# Reading a nanobody's interface with CheC

A glutamate projects from a helix of CheC, a chemotaxis protein from Acidovorax, with an acidic neighbor on one side and nonpolar surface on the other. A 116-residue nanobody is modelled against this site.

Target: MTAKLDAEQIDALSEIFNIGVGKAAAAMGRLMHDEVLLSVPHVSIFTVSEAAQQLGAAGSTMHGIRQPFRGVFNGDALLIFPGDKSLEIVRIVAGQSVPGEDLSAIEQDAMSELGNVMLSACLAALADLLGNEFELSPPRVDVGDSRTILGTRIQNHLVVFLHIRFELLSSQIEGFVVFVLNTTSLVALRAAVDRLLGRPVPAD

Starting nanobody: QVQLVESGGGLVRTGGSLRLSCAASGSNFSPSITKWYRQAPGLQREWIATILSRGSVVYASSVEGRFTGSRENEETVYLYLNNLEPEDTAVYYCEVFNTSDGEAYWGQGTQVTVSS

Computed backbone of the complex, before any changes:
Amino acid sequence: MTAKLDAEQIDALSEIFNIGVGKAAAAMGRLMHDEVLLSVPHVSIFTVSEAAQQLGAAGSTMHGIRQPFRGVFNGDALLIFPGDKSLEIVRIVAGQSVPGEDLSAIEQDAMSELGNVMLSACLAALADLLGNEFELSPPRVDVGDSRTILGTRIQNHLVVFLHIRFELLSSQIEGFVVFVLNTTSLVALRAAVDRLLGRPVPAD
Amino acid sequence: QVQLVESGGGLVRTGGSLRLSCAASGSNFSPSITKWYRQAPGLQREWIATILSRGSVVYASSVEGRFTGSRENEETVYLYLNNLEPEDTAVYYCEVFNTSDGEAYWGQGTQVTVSS
């Protein structure tokens, strides 16, 4: 293990992530006219392959809304849904009359809108807590298994993996909010968390 | 806060046309999704159209082909009502989701009356 967060840093980061996702969940609940339940947040340093295993069974098709972000640290923010729920999600967001065919443009717009609402709310909350701002790139919608959704990264590469599972109660739709940072962001992340904890920031 | 005003309603004969507008104002306004609803007397509110921020518009089957939604700018969307029928008589409302605060906002509605 070449990089670590200690238990207190993990707890603090988990709390920060939970606050950000909580704001995202409230925004999602309003947009989708549903109540959102959140699991316990998880912060891990995993290989990309290990992170993919956290998101679902091998071979399961998913929709991922990815937004790269940059700021005090860099990474990808993802909102992930089961593939068999995509039409239902689009109909909740955009309207019940959405047909099953010719879905691609409406699906892209609806999913992108959901990503903008959710991930922007989450990042804004994190920015406030960390005293910094993040620049969020336009969303991209990907379809595939968990490895595809996490991207074409080298599978043995280590990442900082933050994830939380959510459930939309009335719709019975489950998904994840995920943050993936490369380990080059770990120094900046630790410094930000240590500052919040009141710890001395390590010298170079 | 965000404030929404629907306008453009009125009395029109069967086959006529109207343009409704939904205009938003206020601080910290960054709209994402605008939805149009209508409510006839004694009936439940009915969703009729959704205008997404990137230009896609989805219509309820009851109005598809007759109604057209468009976004003029961040603050204003239109709903064009064509080939109106007496069954289209209702109060028309817009709902706007504001990304800046994560809240949904509603206007007070505009009356559309279609006479035989």

All structures and binding outcomes here are computed, and none has been measured. Numbering runs sequentially along each chain rather than by an antibody scheme. Each mutant is built on the best design so far and compared with it, and its replacements are kept only if it ranks higher.

## Thr50Leu

The binder's Thr50, in CDR2, rests on CheC's Ala94 and hydrogen-bonds to its backbone. Would leucine disrupt binding?

Yes, binding is predicted to suffer, and no reliable pose emerges. The missing hydroxyl and added bulk are both plausible causes.

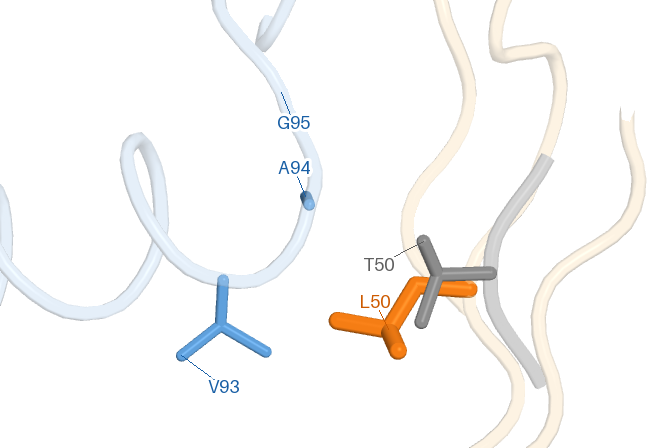
Thr50Leu beside CheC's Val93, Ala94 and Gly95, with the old side chain gray, the new one orange and target residues blue. Each close-up shows one of several predicted models, with close polar atoms joined by dashes; the discussion ignores those that don't recur across predictions.

## Arg54Ser/Glu95Gln/Phe97Ser/Gly102Ile

Arg54 lies against CheC's Asp109. In CDR3, Glu95 grazes the target's His33, Phe97 covers its Arg30, Leu31 and Val117, and Gly102's backbone bonds to that arginine. Imagine replacing all four. How would affinity compare?

Predicted affinity is far lower, with no dependable pose. Losing Phe97's ring may matter, but the replacements cannot be separated.

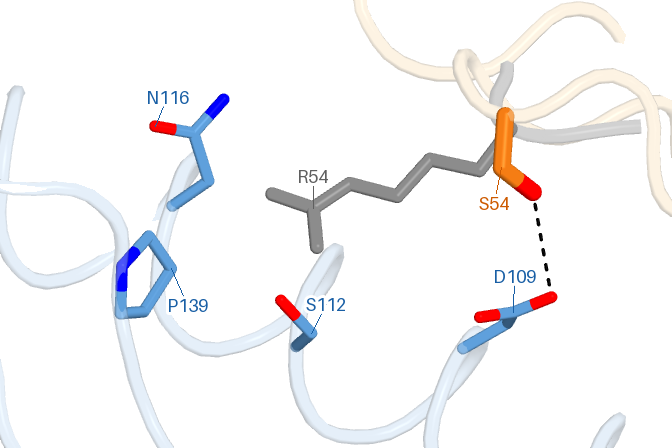
Arg54Ser with CheC's Asp109, Ser112, Asn116 and Pro139.

## Gly55Ser

Gly55, in CDR2, only brushes CheC's Asp109. True or false: serine here would favor binding.

True, according to the prediction, and Ser55 is kept. It makes no consistent contact with the target, so the contacts do not explain the gain.

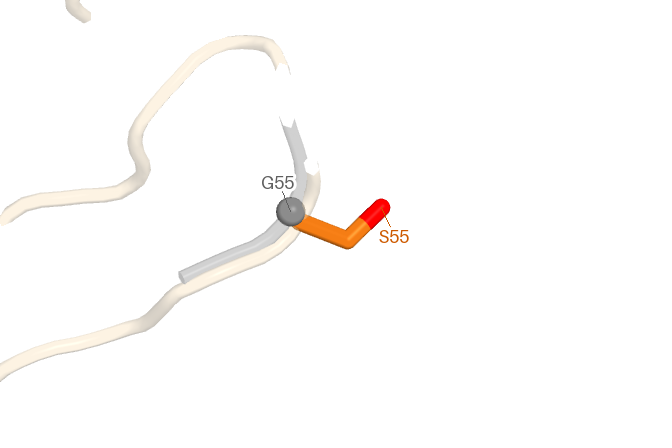
Gly55Ser, with no target residue near enough to draw.

## Ile33Ala/Ser56Arg/Phe97Asn/Gly102Glu

Ile33, in CDR1, touches CheC's Leu31 and Glu113, while Ser56 hydrogen-bonds to its Asp109. Phe97 meets the target's Ala27, Leu31 and Val117, and Gly102 bonds to its Arg30. What would you expect from these replacements?

Expect much weaker binding. The mutant finds no convincing pose, perhaps because two nonpolar contributors disappear together.

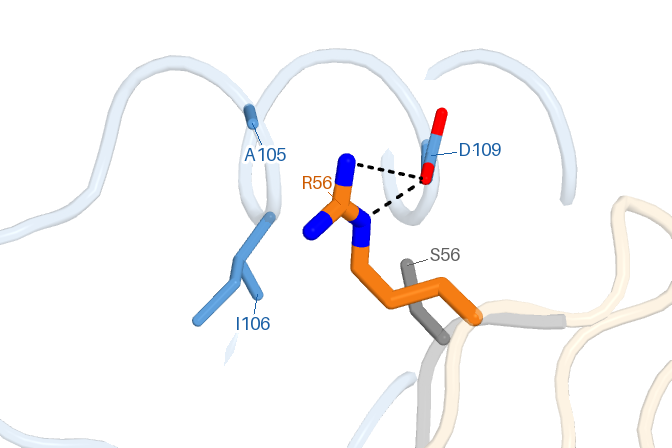
Ser56Arg near CheC's Ala105, Ile106 and Asp109.

## Ile33Phe

Ile33 sits against CheC's Leu31 and Glu113. Is phenylalanine tolerated without loss of affinity?

No, predicted affinity falls and the pose becomes uncertain. The larger ring may fit poorly among the binder's current side chains.

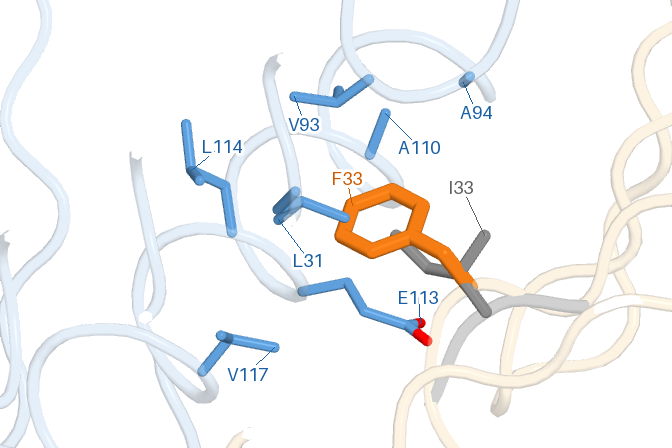
Ile33Phe amid target residues including Leu31, Val93, Glu113 and Leu114.

## Ile33Phe/Leu52Phe/Arg54Ile/Gly102Tyr

Ile33 touches CheC's Leu31 and Glu113, and Leu52 its Asp109, Ala110 and Glu113. Arg54 meets the target's Asp109 and bonds to its Ser112, while Gly102 bonds to its Arg30. Does this mutant retain less affinity?

No, it is predicted to hold more, and all four replacements carry forward. Phe33 additionally reaches CheC's Val93 and Leu114, and its backbone bonds to Glu113. Phe52 extends to the target's Ala94, while Ile54 stays on Asp109. Tyr102 keeps the Arg30 bond, lies on CheC's Ala27 and Ala121, and bonds to the latter's backbone.

Elsewhere, the binder's Lys35 and Trp47 settle onto Ala94, Val58 leaves it, and Tyr59 loses its bond to CheC's Ser97. Broader nonpolar coverage probably helps, though no single replacement can be credited. Since Phe33 alone does worse, its effect seems to depend on its companions.

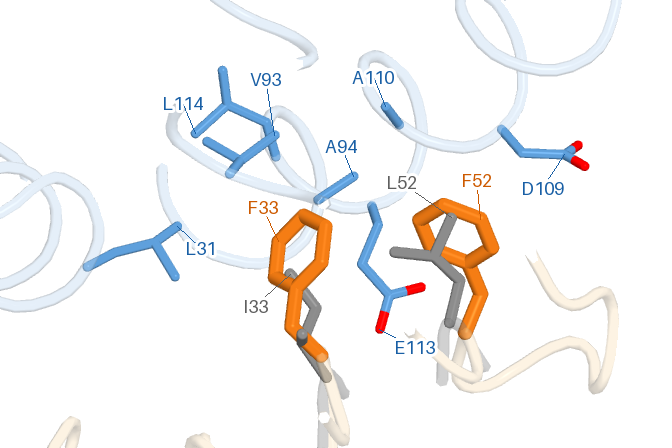
Leu52Phe and Ile33Phe with target residues including Leu31, Ala94, Ala110 and Glu113.

## Phe52Tyr/Ile54Arg/Val57Thr/Val58Tyr

Within CDR2, Phe52 spans CheC's Ala94, Asp109, Ala110 and Glu113, and Ile54 touches Asp109. Val57 has no lasting contact, while Val58 meets the target's Val98 and Ile106. Would these replacements disrupt binding?

Yes, severely in the prediction, leaving no trustworthy pose. Each adds bulk or polarity, so the blame is hard to place.

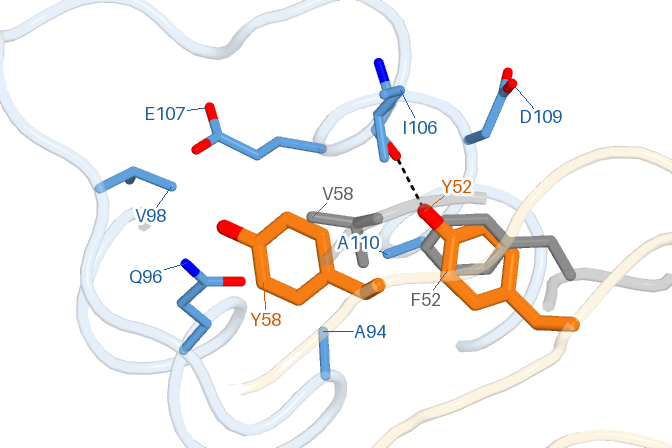
Phe52Tyr and Val58Tyr near target residues including Ala94, Val98, Ile106 and Ala110.

## Phe97His

Phe97 lies across CheC's Arg30, Leu31 and Val117. Imagine changing only this residue to histidine. How would affinity compare?

Computed affinity is much lower, and no clear pose forms. Histidine's smaller, polar ring probably covers the leucine and valine poorly.

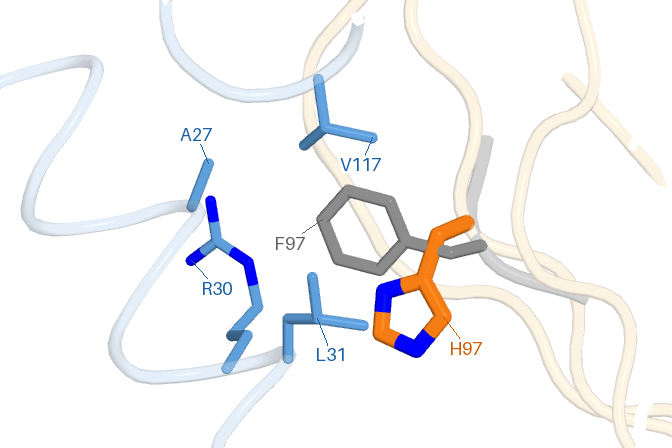
Phe97His beside CheC's Ala27, Arg30, Leu31 and Val117.

## Phe33Pro/Ser53Phe/Ser56Arg/Phe97Leu

Phe33 and Phe97 cover the surface around CheC's Leu31, while Ser53 and Ser56 hydrogen-bond to its Glu113 and Asp109, respectively. True or false: these replacements would favor binding.

False; they are predicted to disfavor it strongly, with no reliable pose. Removing both rings and both hydroxyls offers several possible causes.

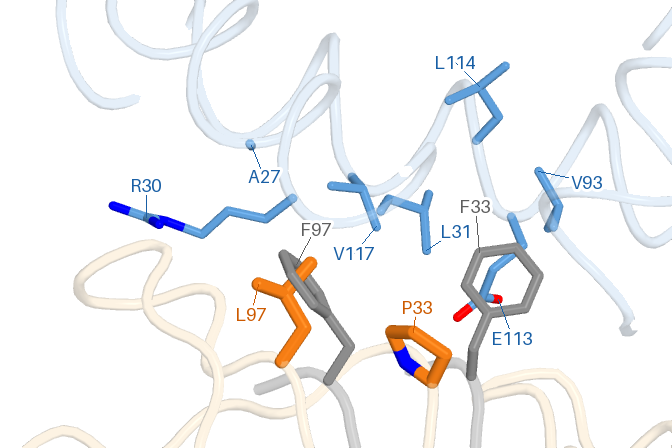
Phe33Pro and Phe97Leu with target residues including Leu31, Val93, Glu113 and Val117.

## Lys35Arg

Lys35 touches CheC's Ala94 and hydrogen-bonds to the backbone of its Val93. What would you expect from arginine?

Expect weaker binding. Arg35 keeps the Val93 bond and adds one to the target's Leu31 backbone, but both it and Phe52 lose contact with Ala94. The broader side chain may unsettle nearby packing more than the extra bond can repay.

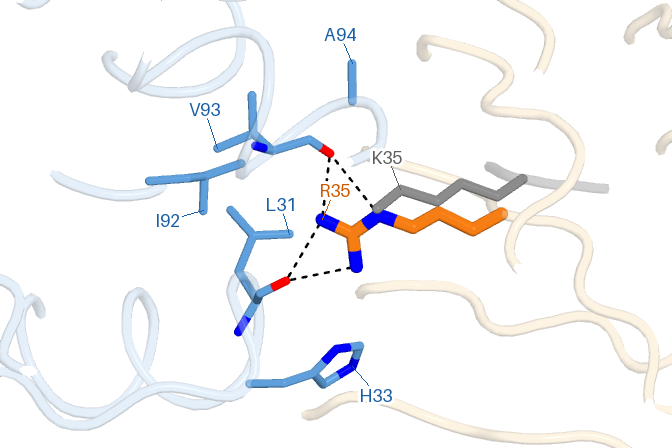
Lys35Arg with CheC's Leu31, His33, Ile92, Val93 and Ala94.

## Phe52Tyr

Phe52 nestles against CheC's Ala94, Asp109, Ala110 and Glu113. Is tyrosine tolerated without loss of affinity?

No, modelled affinity drops sharply and the pose is unresolved. The added hydroxyl may lack room or a bonding partner. This replacement alone could account for the result of the earlier mutant containing it.

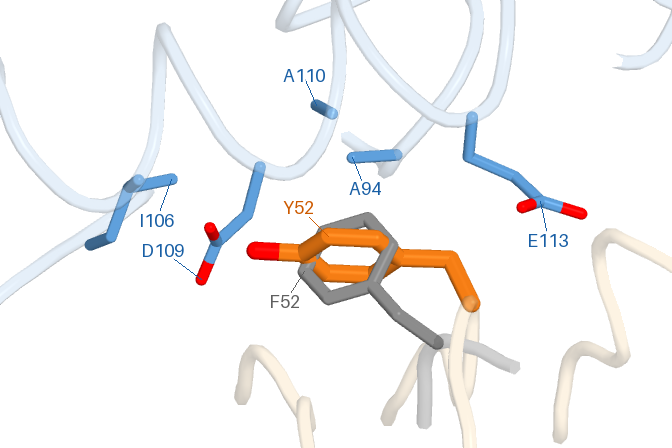
Phe52Tyr with CheC's Ala94, Ile106, Asp109, Ala110 and Glu113.

## Ser32Ala

Ser32, in CDR1, leans on CheC's Glu113, though without the hydrogen bond it had at the start. Does the alanine mutant retain less affinity?

No, it is predicted to hold more, and Ala32 is kept. Alanine preserves the contact, so shedding an unused hydroxyl may be the benefit.

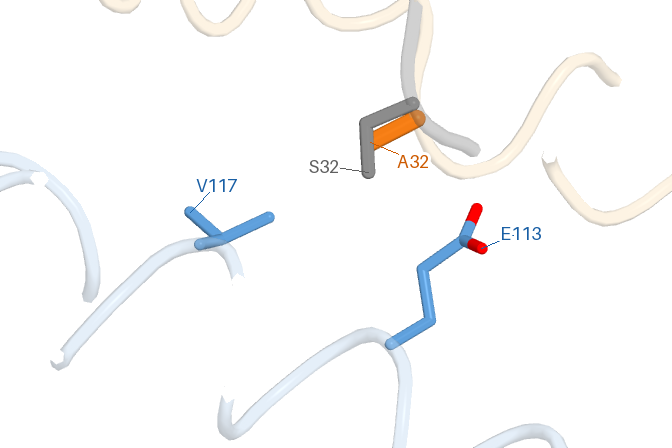
Ser32Ala beside CheC's Glu113 and Val117.

## Ser53Thr

Ser53 hydrogen-bonds to CheC's Glu113 through both backbone and side chain. Would threonine disrupt binding?

No, predicted binding looks undisturbed, and serine stays. Thr53 keeps these bonds and adds some packing on Glu113, suggesting that either small hydroxyl residue serves.

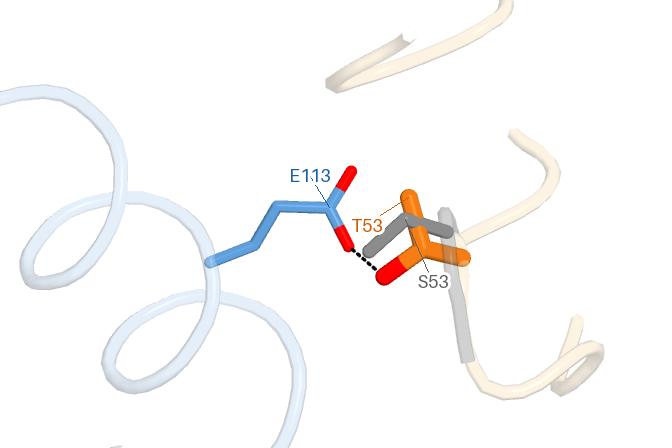
Ser53Thr beside CheC's Glu113.

## Ser100Gly

Ser100, in CDR3, has no persistent target contact. Imagine glycine in its place. How would affinity compare?

Predicted affinity is comparable, so Ser100 remains. Glycine also stays clear of CheC, which probably explains the indifference despite small shifts in neighboring contacts.

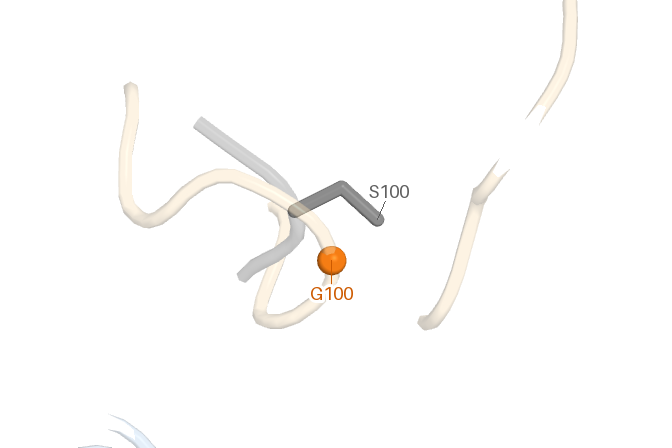
Ser100Gly, with no target residue within drawing range.

## Phe33Val/Ser53Asp/Ile54Glu/Tyr102Leu

Phe33 contacts CheC's Leu31, Val93, Glu113 and Leu114. Ser53 bonds to that glutamate, Ile54 touches the target's Asp109, and Tyr102 lies on its Ala27 and Ala121. True or false: these replacements would favor binding.

False; predicted binding is far weaker. Val33 touches only Glu113, while Leu102 still covers both alanines. Asp53 and Glu54 bring negative charge near CheC's Glu113, and Glu54 also approaches Asp109. Repulsion and lost packing probably combine.

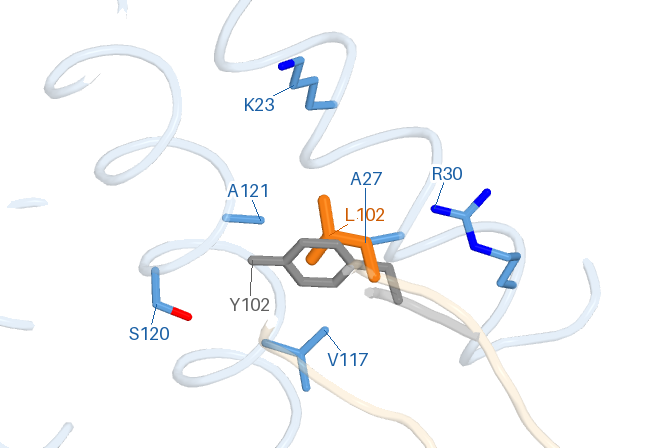
Tyr102Leu with target residues including Ala27, Arg30 and Ala121.

## Tyr102Glu

Tyr102 rests on CheC's Ala27 and Ala121 and bonds to the latter's backbone. What would you expect from glutamate?

Expect roughly unchanged binding, so tyrosine is retained. Glu102 still touches both alanines and engages the target's Arg30 through a salt bridge and a backbone hydrogen bond. These may offset the lost Ala121 bond.

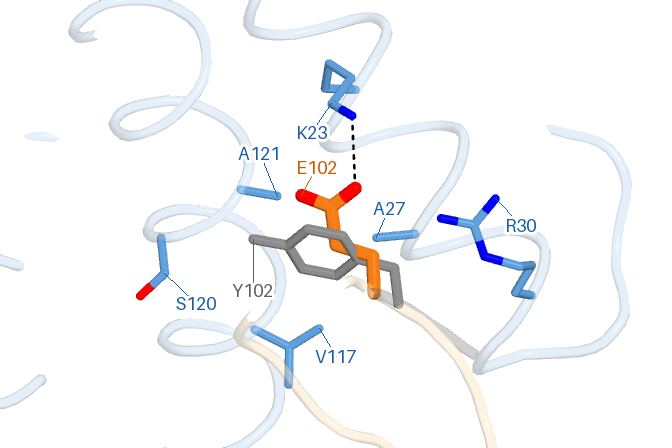
Tyr102Glu with target residues including Lys23, Ala27, Arg30 and Ala121.

## Phe33Leu/Ser53Ala/Val58Phe/Phe97Asp

Phe33 and Phe97 flank CheC's Leu31, Ser53 bonds to its Glu113, and Val58 touches its Val98 and Ile106. Are these replacements tolerated without loss of affinity?

No, the predicted loss is large, and no credible pose appears. A charge at binder position 97 is a likely contributor, though it is not isolated here.

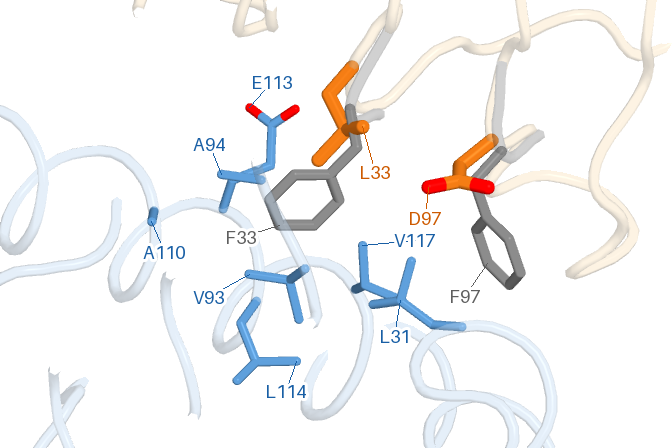
Phe33Leu and Phe97Asp, laid onto the earlier design's pose, near target residues including Leu31, Glu113 and Val117.

## Phe97Glu

Phe97 covers CheC's Arg30, Leu31 and Val117. Does the glutamate mutant retain less affinity?

Yes, far less by prediction, and its pose cannot be trusted. Any attraction to Arg30 apparently fails to compensate for putting a charge on nonpolar surface.

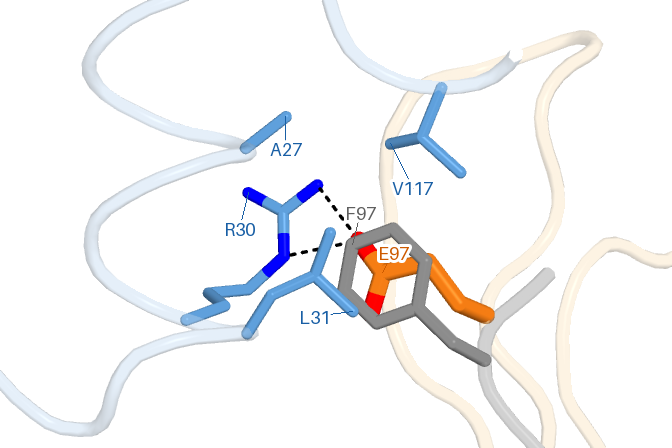
Phe97Glu beside CheC's Ala27, Arg30, Leu31 and Val117.

## What CheC wants from a binder

The best design overall carries Ser32Ala/Ile33Phe/Leu52Phe/Arg54Ile/Gly55Ser/Gly102Tyr. It ranks far above the start, with a moderately confident predicted interface.

Final nanobody: QVQLVESGGGLVRTGGSLRLSCAASGSNFSPAFTKWYRQAPGLQREWIATIFSISSVVYASSVEGRFTGSRENEETVYLYLNNLEPEDTAVYYCEVFNTSDYEAYWGQGTQVTVSS

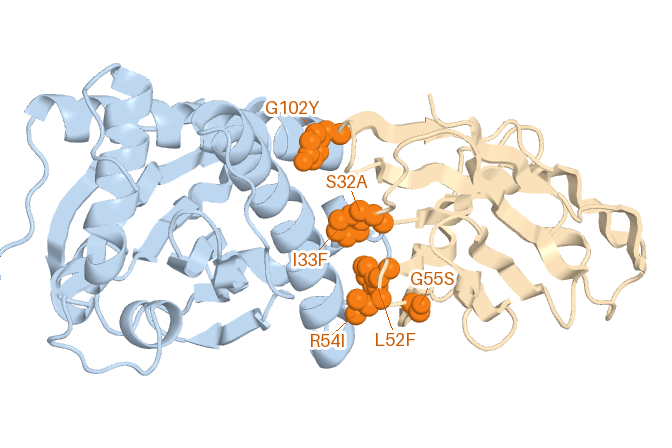
The final complex, with CheC pale blue, the nanobody pale orange and side chains that differ from the start as orange spheres.

The predictions favor phenylalanine at binder position 97, over CheC's Leu31 and Val117; every mutant replacing it does far worse. They also favor phenylalanines at 33 and 52 as part of a set with Ile54 and Tyr102. Along the target's backbone at Val93 and Ala94, the binder's Lys35 and Thr50 supply hydrogen bonds, joined by framework Trp47.

At CheC's Glu113, the models prefer serine or threonine at binder position 53 and alanine at 32, while Ser56 bonds to the target's Asp109. Serine beats glycine at 55 for unclear reasons. Position 100 is permissive of glycine, and 102 accepts tyrosine or glutamate near CheC's Arg30, which also pairs with the binder's Glu103.

The predictions argue against polar or charged residues at 97, tyrosine at 52, leucine at 50 and arginine at 35. Less directly, they warn against acidic side chains facing CheC's Asp109 and Glu113.